# Substitutions in a minibinder against a thioesterase domain

The target was a thioesterase domain-containing protein from unclassified Desulfobacterales.

Target sequence: MDGFKTRRVIRLKETDGAGVIFFVNYFAFAHETYELFMEEIGYSLGRIIQQESFLLPIVHAESDYHRMLKLEDSITIVLNVSRIGRTSFTVVYDYFLEDEELAATVKTVHVCVDKTTLKKRPIPEELRQALEEYEKA

Starting minibinder: GSYRLRIDFLGDGRVEVQINDDEVFRMTMEELLALADEVYQNPKSASNLKRFHEALKKRFRKR

Folding the sequences together gives this model.
């Protein structure tokens, strides 16, 4: 199973004027992919905000840049869950060029917190099971 | 041969930022965003990530 995928082309507005992606936009692309993924598994951010008793704030982000993306590069972003703890989970986003070269990897750590107290709480069982379907060793 | 950027969100509006296992810089989120914007607004031929790293060292080294 190859994870959850989105595809995009690098546009001028995402570059630094020299045609190379501005590094912040790797995180923006990861977050867009995360929103689509969460919607796919039944936990859209809108549902979480409106209906659930928990939030999933990010506490850590990191990125490894192997080759900076450029204007008009076509990429596939592959989302996998790399580990699922009691109260947290890690999402990994691999950015592949058309020739399958890995250009970058973004990782984010999300912590499940009670919406009212903001204290850590266990990941709800239904959400945990959905995340497990995308877990990669 | 790659760059690695790490950001820890401390929960009180502050962040810790590290590039390539170099020193850790602590700042507010507002300061981080302002620095990133300054790099964006002043494009050059050099990599924007390299310019961001140099700006971190210049601005926040030794706090």
């Amino acid at each position: 199973m190859d994870g959850f995928k989105t595809r995009r082309v690098i546009r001028l507005k995402e570059t630094d004027g020299a045609g190379v992606i501005f590094f912040v936009n790797y995180f923006a692309f990861a977050h867009e992919t995360y929103e689509l993924f969460m919607e796919e598994i039944g936990y859209s951010l809108g549902r979480i905000i409106q209906q659930e008793s928990f939030l999933l704030p990010i506490v850590h982000a990191e990125s490894d840049y192997h080759r900076m993306l450029k204007l008009e590069d076509s990429i596939t972003i592959v989302l996998n869950v790399s580990r699922i703890g009691r109260t947290s989970f890690t999402v990994v986003y691999d950015y592949f060029l058309e020739d399958e070269e890995l250009a970058a990897t973004v990782k984010t750590v999300h912590v499940c917190v009670d919406k009212t107290t903001l204290k850590k709480r266990p990941i709800p069982e239904e959400l945990r099971q959905a995340l497990e379907e995308y877990e990669k060793a | 041969g790659s760059y690695r950027l790490r950001i820890d969100f401390l929960g009180d509006g502050r962040v810790e930022v590290q590039i390539n296992d170099d020193e850790v810089f602590r700042m507010t989120m507002e300061e981080l965003l302002a620095l990133a914007d300054e790099v964006y607004q002043n494009p050059k031929s050099a990599s924007n990530l390299k310019r961001f790293h140099e700006a971190l060292k210049k601005r926040f080294r030794k706090r």

All structures and binding outcomes here were predicted by computation, and none was measured.

1. The first candidate combined Phe9Ala and Tyr40Ala, and it underperformed its parent, the starting design, in silico. Phe9, on the binder's first strand, had rested against target Ile58, Val59 and His60. Alanine kept the backbone hydrogen bond but reached only Val59. On the first helix, Ala40 still touched target Phe22. Removing two aromatic rings probably left less surface buried, though their costs could not be separated.

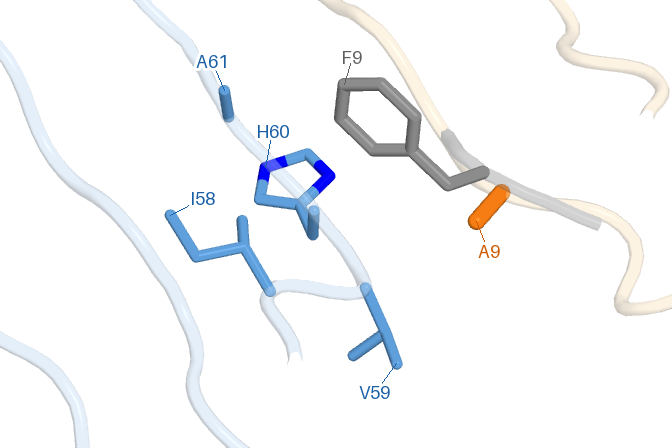
Phe9Ala beside target Ile58, Val59 and His60, with the old side chain gray, the new one orange and target residues blue. Dashes in these pictures mark polar contacts in a single prediction; only those that persist from model to model count as bonds in the text.

2. With Ile7Ala, Tyr40Lys and Pro43Ala, predicted affinity decreased. Strand position 7 kept its backbone hydrogen bonds to target His60 and Ala61. Lys40 stayed against target Phe22 and added a hydrogen bond to the backbone of Lys13, while Ala43, in a binder loop, settled against target Asp16. These contacts did not explain the decline, although the loss of nonpolar bulk may have mattered.

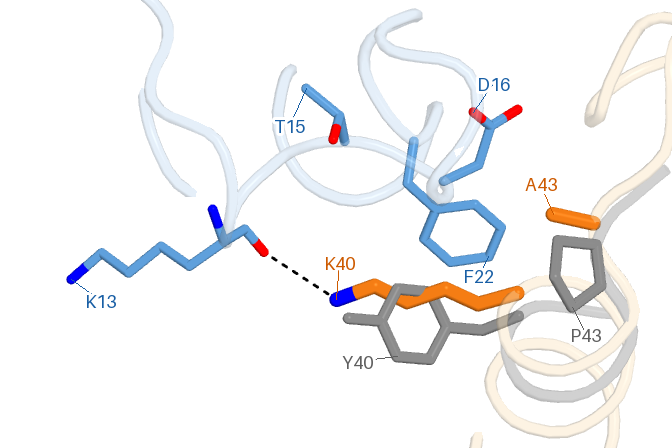
Tyr40Lys and Pro43Ala with target Lys13, Thr15, Asp16 and Phe22.

3. Asp8Ser, Phe9Lys and Pro43Ala together were strongly disfavored by the calculation. Ser8 preserved a hydrogen bond to target His60, and Ala43 again met target Asp16. The visible loss was at binder position 9, where lysine held on to target Val59 but gave up Ile58 and His60. A flexible, charged side chain was probably a poor replacement for a ring on this largely nonpolar patch.

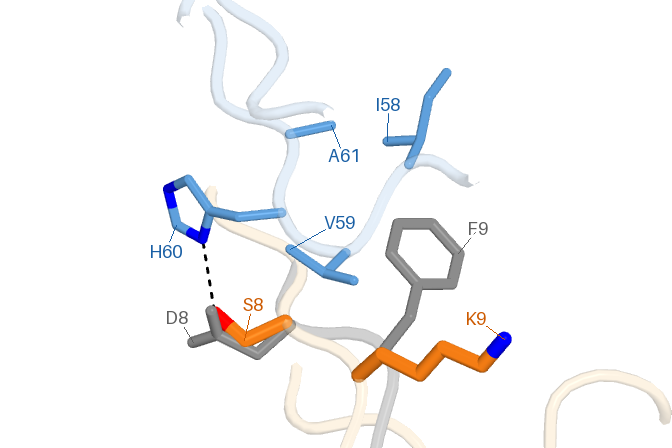
Phe9Lys and Asp8Ser near target Ile58, Val59, His60 and Ala61.

4. The candidate carrying Leu5Met, Phe9Trp and Lys44Ile was expected to be a weaker binder than the parent. On the strand, Met5 reproduced leucine's contacts with target Phe23, Phe27 and Ser63, while Trp9 kept phenylalanine's partners and added target Ala61. Loop position 44 had no lasting contact before or after. Nothing in these contacts identified the cause, but a larger ring touching more of the target did not ensure a gain.

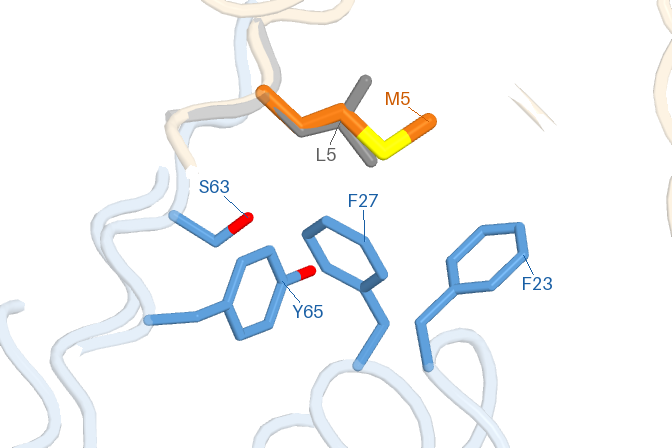
Leu5Met among target Phe23, Phe27, Ser63 and Tyr65.

5. Two charge reversals, Arg6Glu and Arg51Glu, left predicted affinity about the same. Arg6 on the strand had formed a salt bridge with target Glu62, and Arg51 on the second helix another with target Asp16. Both disappeared, and Glu6 placed its negative charge near Glu62. However, binder Arg4 picked up a bridge to Glu62, which may have offset the losses. The starting design remained the parent.

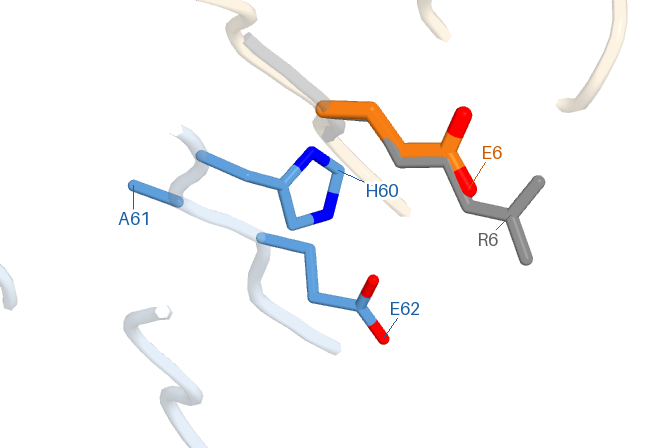
Arg6Glu alongside target His60, Ala61 and Glu62.

6. Ile7Leu, Ala36Ile and Ala46Gly came next, and the calculation favored them. Leu7 retained the strand's backbone hydrogen bonds and also reached target Phe27. On the first helix, Ala36 had only grazed target Phe22 and Val24, whereas isoleucine nestled against both. Gly46 in the loop made slight contact with target Asp16. Fuller hydrophobic packing was a plausible reason for the gain, though no substitution was tested alone. All three passed into the new parent.

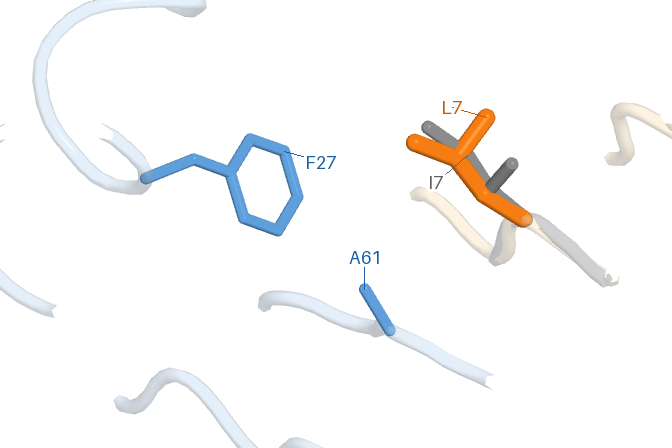
Ile7Leu with target Phe27 and Ala61.

7. Pairing Ser2Glu with Phe9Ala made the candidate less likely to bind, by the model. Near the binder's N-terminus, serine had brushed target Tyr65, and glutamate only brushed Tyr65 and His66. Ala9 kept its backbone hydrogen bond and packing with target Val59 but lost Ile58. Binder Asp8 gained contact with target His60, evidently too little to compensate. As in the first candidate, the missing ring was a likely cause.

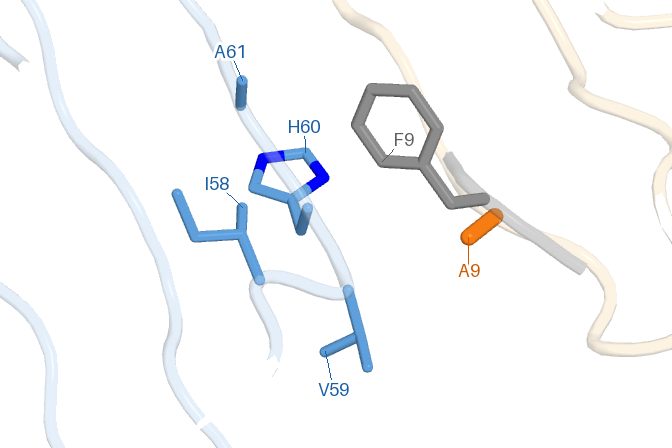
Phe9Ala opposite target Ile58, Val59, His60 and Ala61.

8. Predicted affinity decreased with Ile36Val and Asn48Arg. Valine still touched target Phe22 and Val24, so the clearer change was in the binder's loop. Asn48 had formed hydrogen bonds with target Asp16 and the backbones of Ile21 and Phe23. Arginine stayed against Phe22 but exchanged that network for a salt bridge and packing with Asp16. A short amide, able to both donate and accept hydrogen bonds, seemed better suited to this site than a long cation.

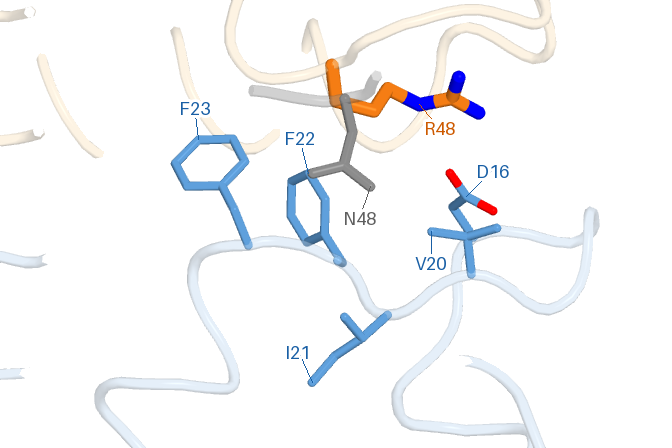
Asn48Arg surrounded by target Asp16, Val20, Ile21, Phe22 and Phe23.

9. The candidate with Arg6Val and Leu7Ile performed about as well as the parent in silico and was not carried forward. Val6 still touched target Glu62 but lost the salt bridge and the contact with His60, and binder Arg4 again bridged to Glu62. Restoring Ile7 removed the contact with target Phe27 and the hydrogen bond to His60. This cautioned against crediting Leu7 alone for the sixth candidate's gain.

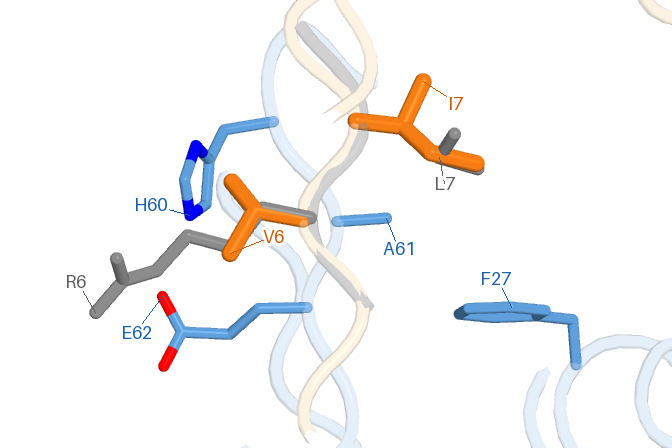
Leu7Ile and Arg6Val with target Phe27, His60, Ala61 and Glu62.

10. Tyr3Met and Asp8Leu made no clear difference to predicted affinity, so the parent stayed. Strand position 3 bonded to target Tyr65 through its backbone, which methionine could do as well as tyrosine. At binder position 8, a hydrogen bond to target His60 gave way to nonpolar contact with the same residue. Both positions appeared to tolerate a change of chemistry.

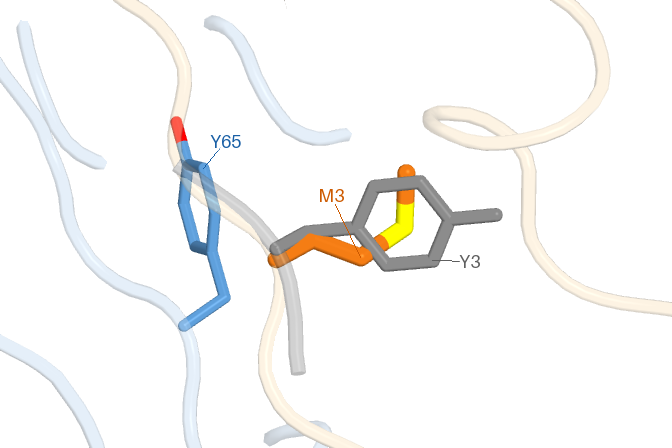
Tyr3Met next to target Tyr65.

11. With Leu7Tyr and Asp8Gln, the candidate was expected to be a much weaker binder. Tyr7 kept leucine's contacts, and Gln8 hydrogen-bonded to the backbone of target Val59 as well as to His60. The loss appeared nearby, where binder Leu5 no longer lay against target Phe27. The bulkier tyrosine may have crowded its neighbor off that ring, although glutamine's contribution could not be ruled out.

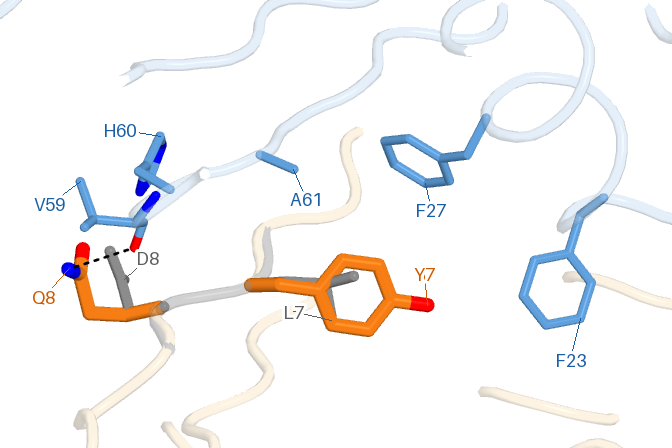
Leu7Tyr and Asp8Gln near target Phe23, Phe27, Val59 and His60.

12. Leu5Glu, Phe9Ser and Phe52Val made binding far less likely, by the model. In the parent, Leu5 had touched target Phe23 and Phe27, Phe9 had covered target Ile58 and Val59, and Phe52 on the second helix had leaned on target Phe23. The candidate could not be placed reliably on the target, so its contacts were unknown. Shrinking two hydrophobic side chains and putting a charge in place of a third probably removed too much nonpolar surface.

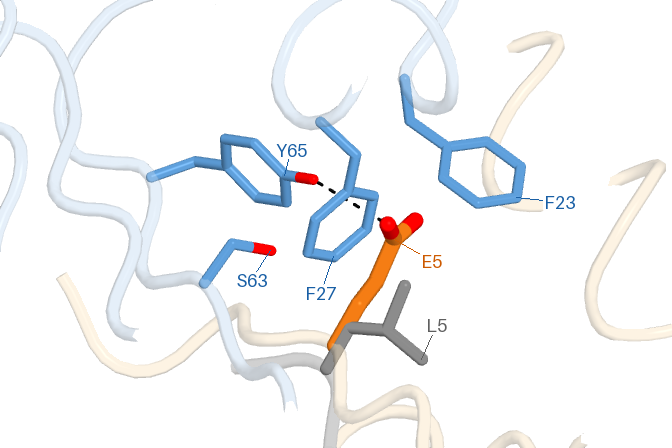
Leu5Glu with target Phe23, Phe27, Ser63 and Tyr65.

13. The combination of Tyr3Asp, Leu7Tyr and Phe9Leu greatly underperformed the parent in silico. Backbone pairing with target Tyr65, Ala61 and Val59 survived. However, Tyr7 lay against target Ala61 instead of Phe27 and lost the hydrogen bond to His60, while Leu9 lacked the ring's packing with target Ile58 and Val59. New contacts from binder Asp8 to target His60 and binder Arg51 to target Asp16 did not rescue it. Strand pairing apparently needed well-fitted side chains too.

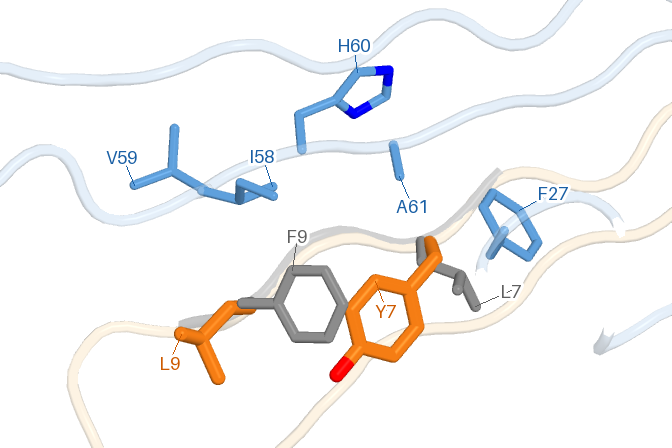
Leu7Tyr and Phe9Leu beside target Phe27, Ile58, Val59, His60 and Ala61.

14. Predicted affinity increased with Tyr3Gln and Ser47Asp. Gln3 made the same backbone hydrogen bond to target Tyr65 as tyrosine had. In the binder's loop, Ser47 had lacked a consistent partner, whereas aspartate rested against target Met68. That contact may have helped, but it was a thin explanation, and the two effects were not separated. This candidate became the parent.

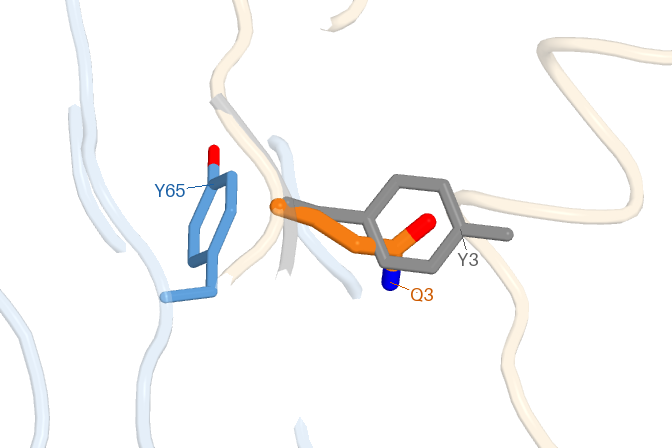
Tyr3Gln alongside target Tyr65.

15. Tyr40Trp and Pro43Ser gave a candidate that outperformed the parent in silico. Where tyrosine had touched only target Phe22, tryptophan spread across Glu14, Phe22, Val24 and Asn25 and hydrogen-bonded to the backbone of Thr15. Binder Ser43 and Gly46 gained backbone hydrogen bonds to target Gly17 and Asp16, respectively. The broad indole and a loop freed from proline's constraint plausibly outweighed two lost contacts, binder Ile36 with target Phe22 and binder Asp47 with target Met68. Both substitutions were kept.

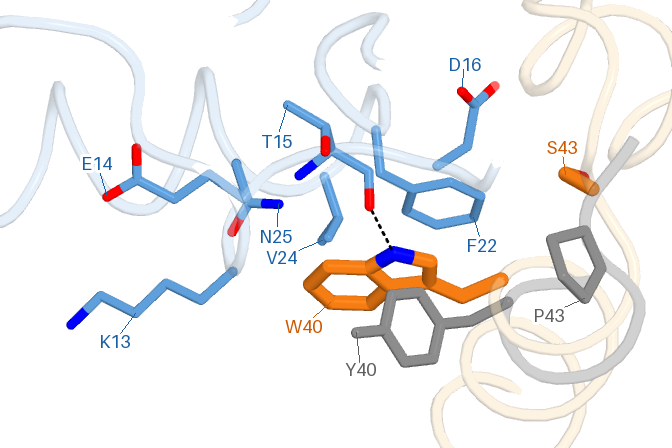
Tyr40Trp and Pro43Ser with target Glu14, Thr15, Asp16, Phe22, Val24 and Asn25.

16. Arg4Met and Val39Gly were disfavored by the calculation. Met4 stayed against target Asp64 but could not form arginine's salt bridge, and Gly39 on the first helix lost most of valine's contact with target Phe22. Binder Trp40 also let go of target Thr15 and Val24, and binder Phe9 of target His60, although binder Ile36 regained Phe22 and Ser43 bonded to target Asp16. Glycine may have loosened the helix, but the lost charge could also have contributed.

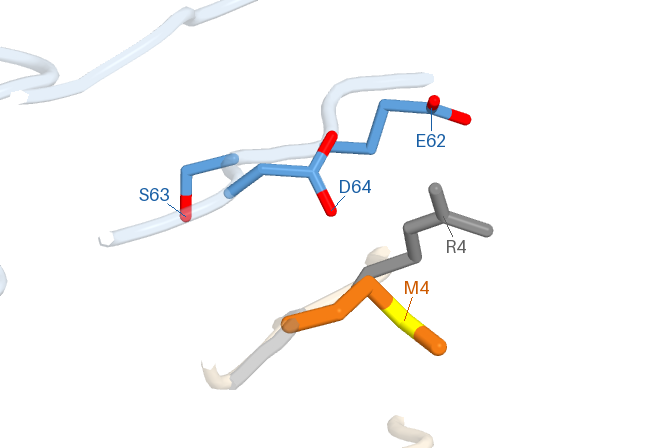
Arg4Met near target Glu62, Ser63 and Asp64.

The best design was the fifteenth candidate, carrying Tyr3Gln, Ile7Leu, Ala36Ile, Tyr40Trp, Pro43Ser, Ala46Gly and Ser47Asp. It was expected to be a much stronger binder than the starting design, and its interface was predicted with confidence.

Final minibinder: GSQRLRLDFLGDGRVEVQINDDEVFRMTMEELLALIDEVWQNSKSGDNLKRFHEALKKRFRKR

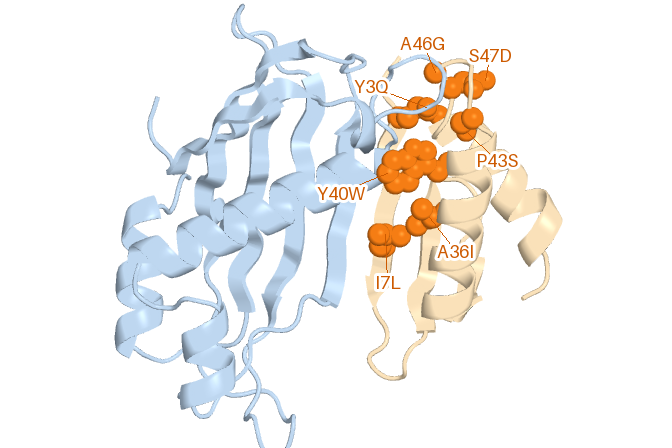
The whole final complex, with the target pale blue, the binder pale orange and side chains that differ from the start shown as orange spheres.

Against this target, the predictions favored a binder strand whose positions 3, 5, 7 and 9 paired through the backbone with target Tyr65, Ser63, Ala61 and Val59. The preferred side chains were leucine at 5, against target Phe23 and Phe27, leucine or isoleucine at 7, and phenylalanine at 9. Every candidate that replaced Phe9 fared worse, though each carried other substitutions. Binder positions 3, 6, 8 and 51 were more forgiving.

Beside the strand, the favored designs covered target Phe22, Phe23 and Val24 with hydrophobic helix residues: Ile36, Val39, Trp40, Leu49 and Phe52. The binder's loop supplied hydrogen bonds through Asn48 and the backbones of Ser43 and Gly46. The calculations argued against tyrosine at 7, arginine at 48, and stripping or charging the hydrophobic positions, with the caution that all these changes were judged in combination.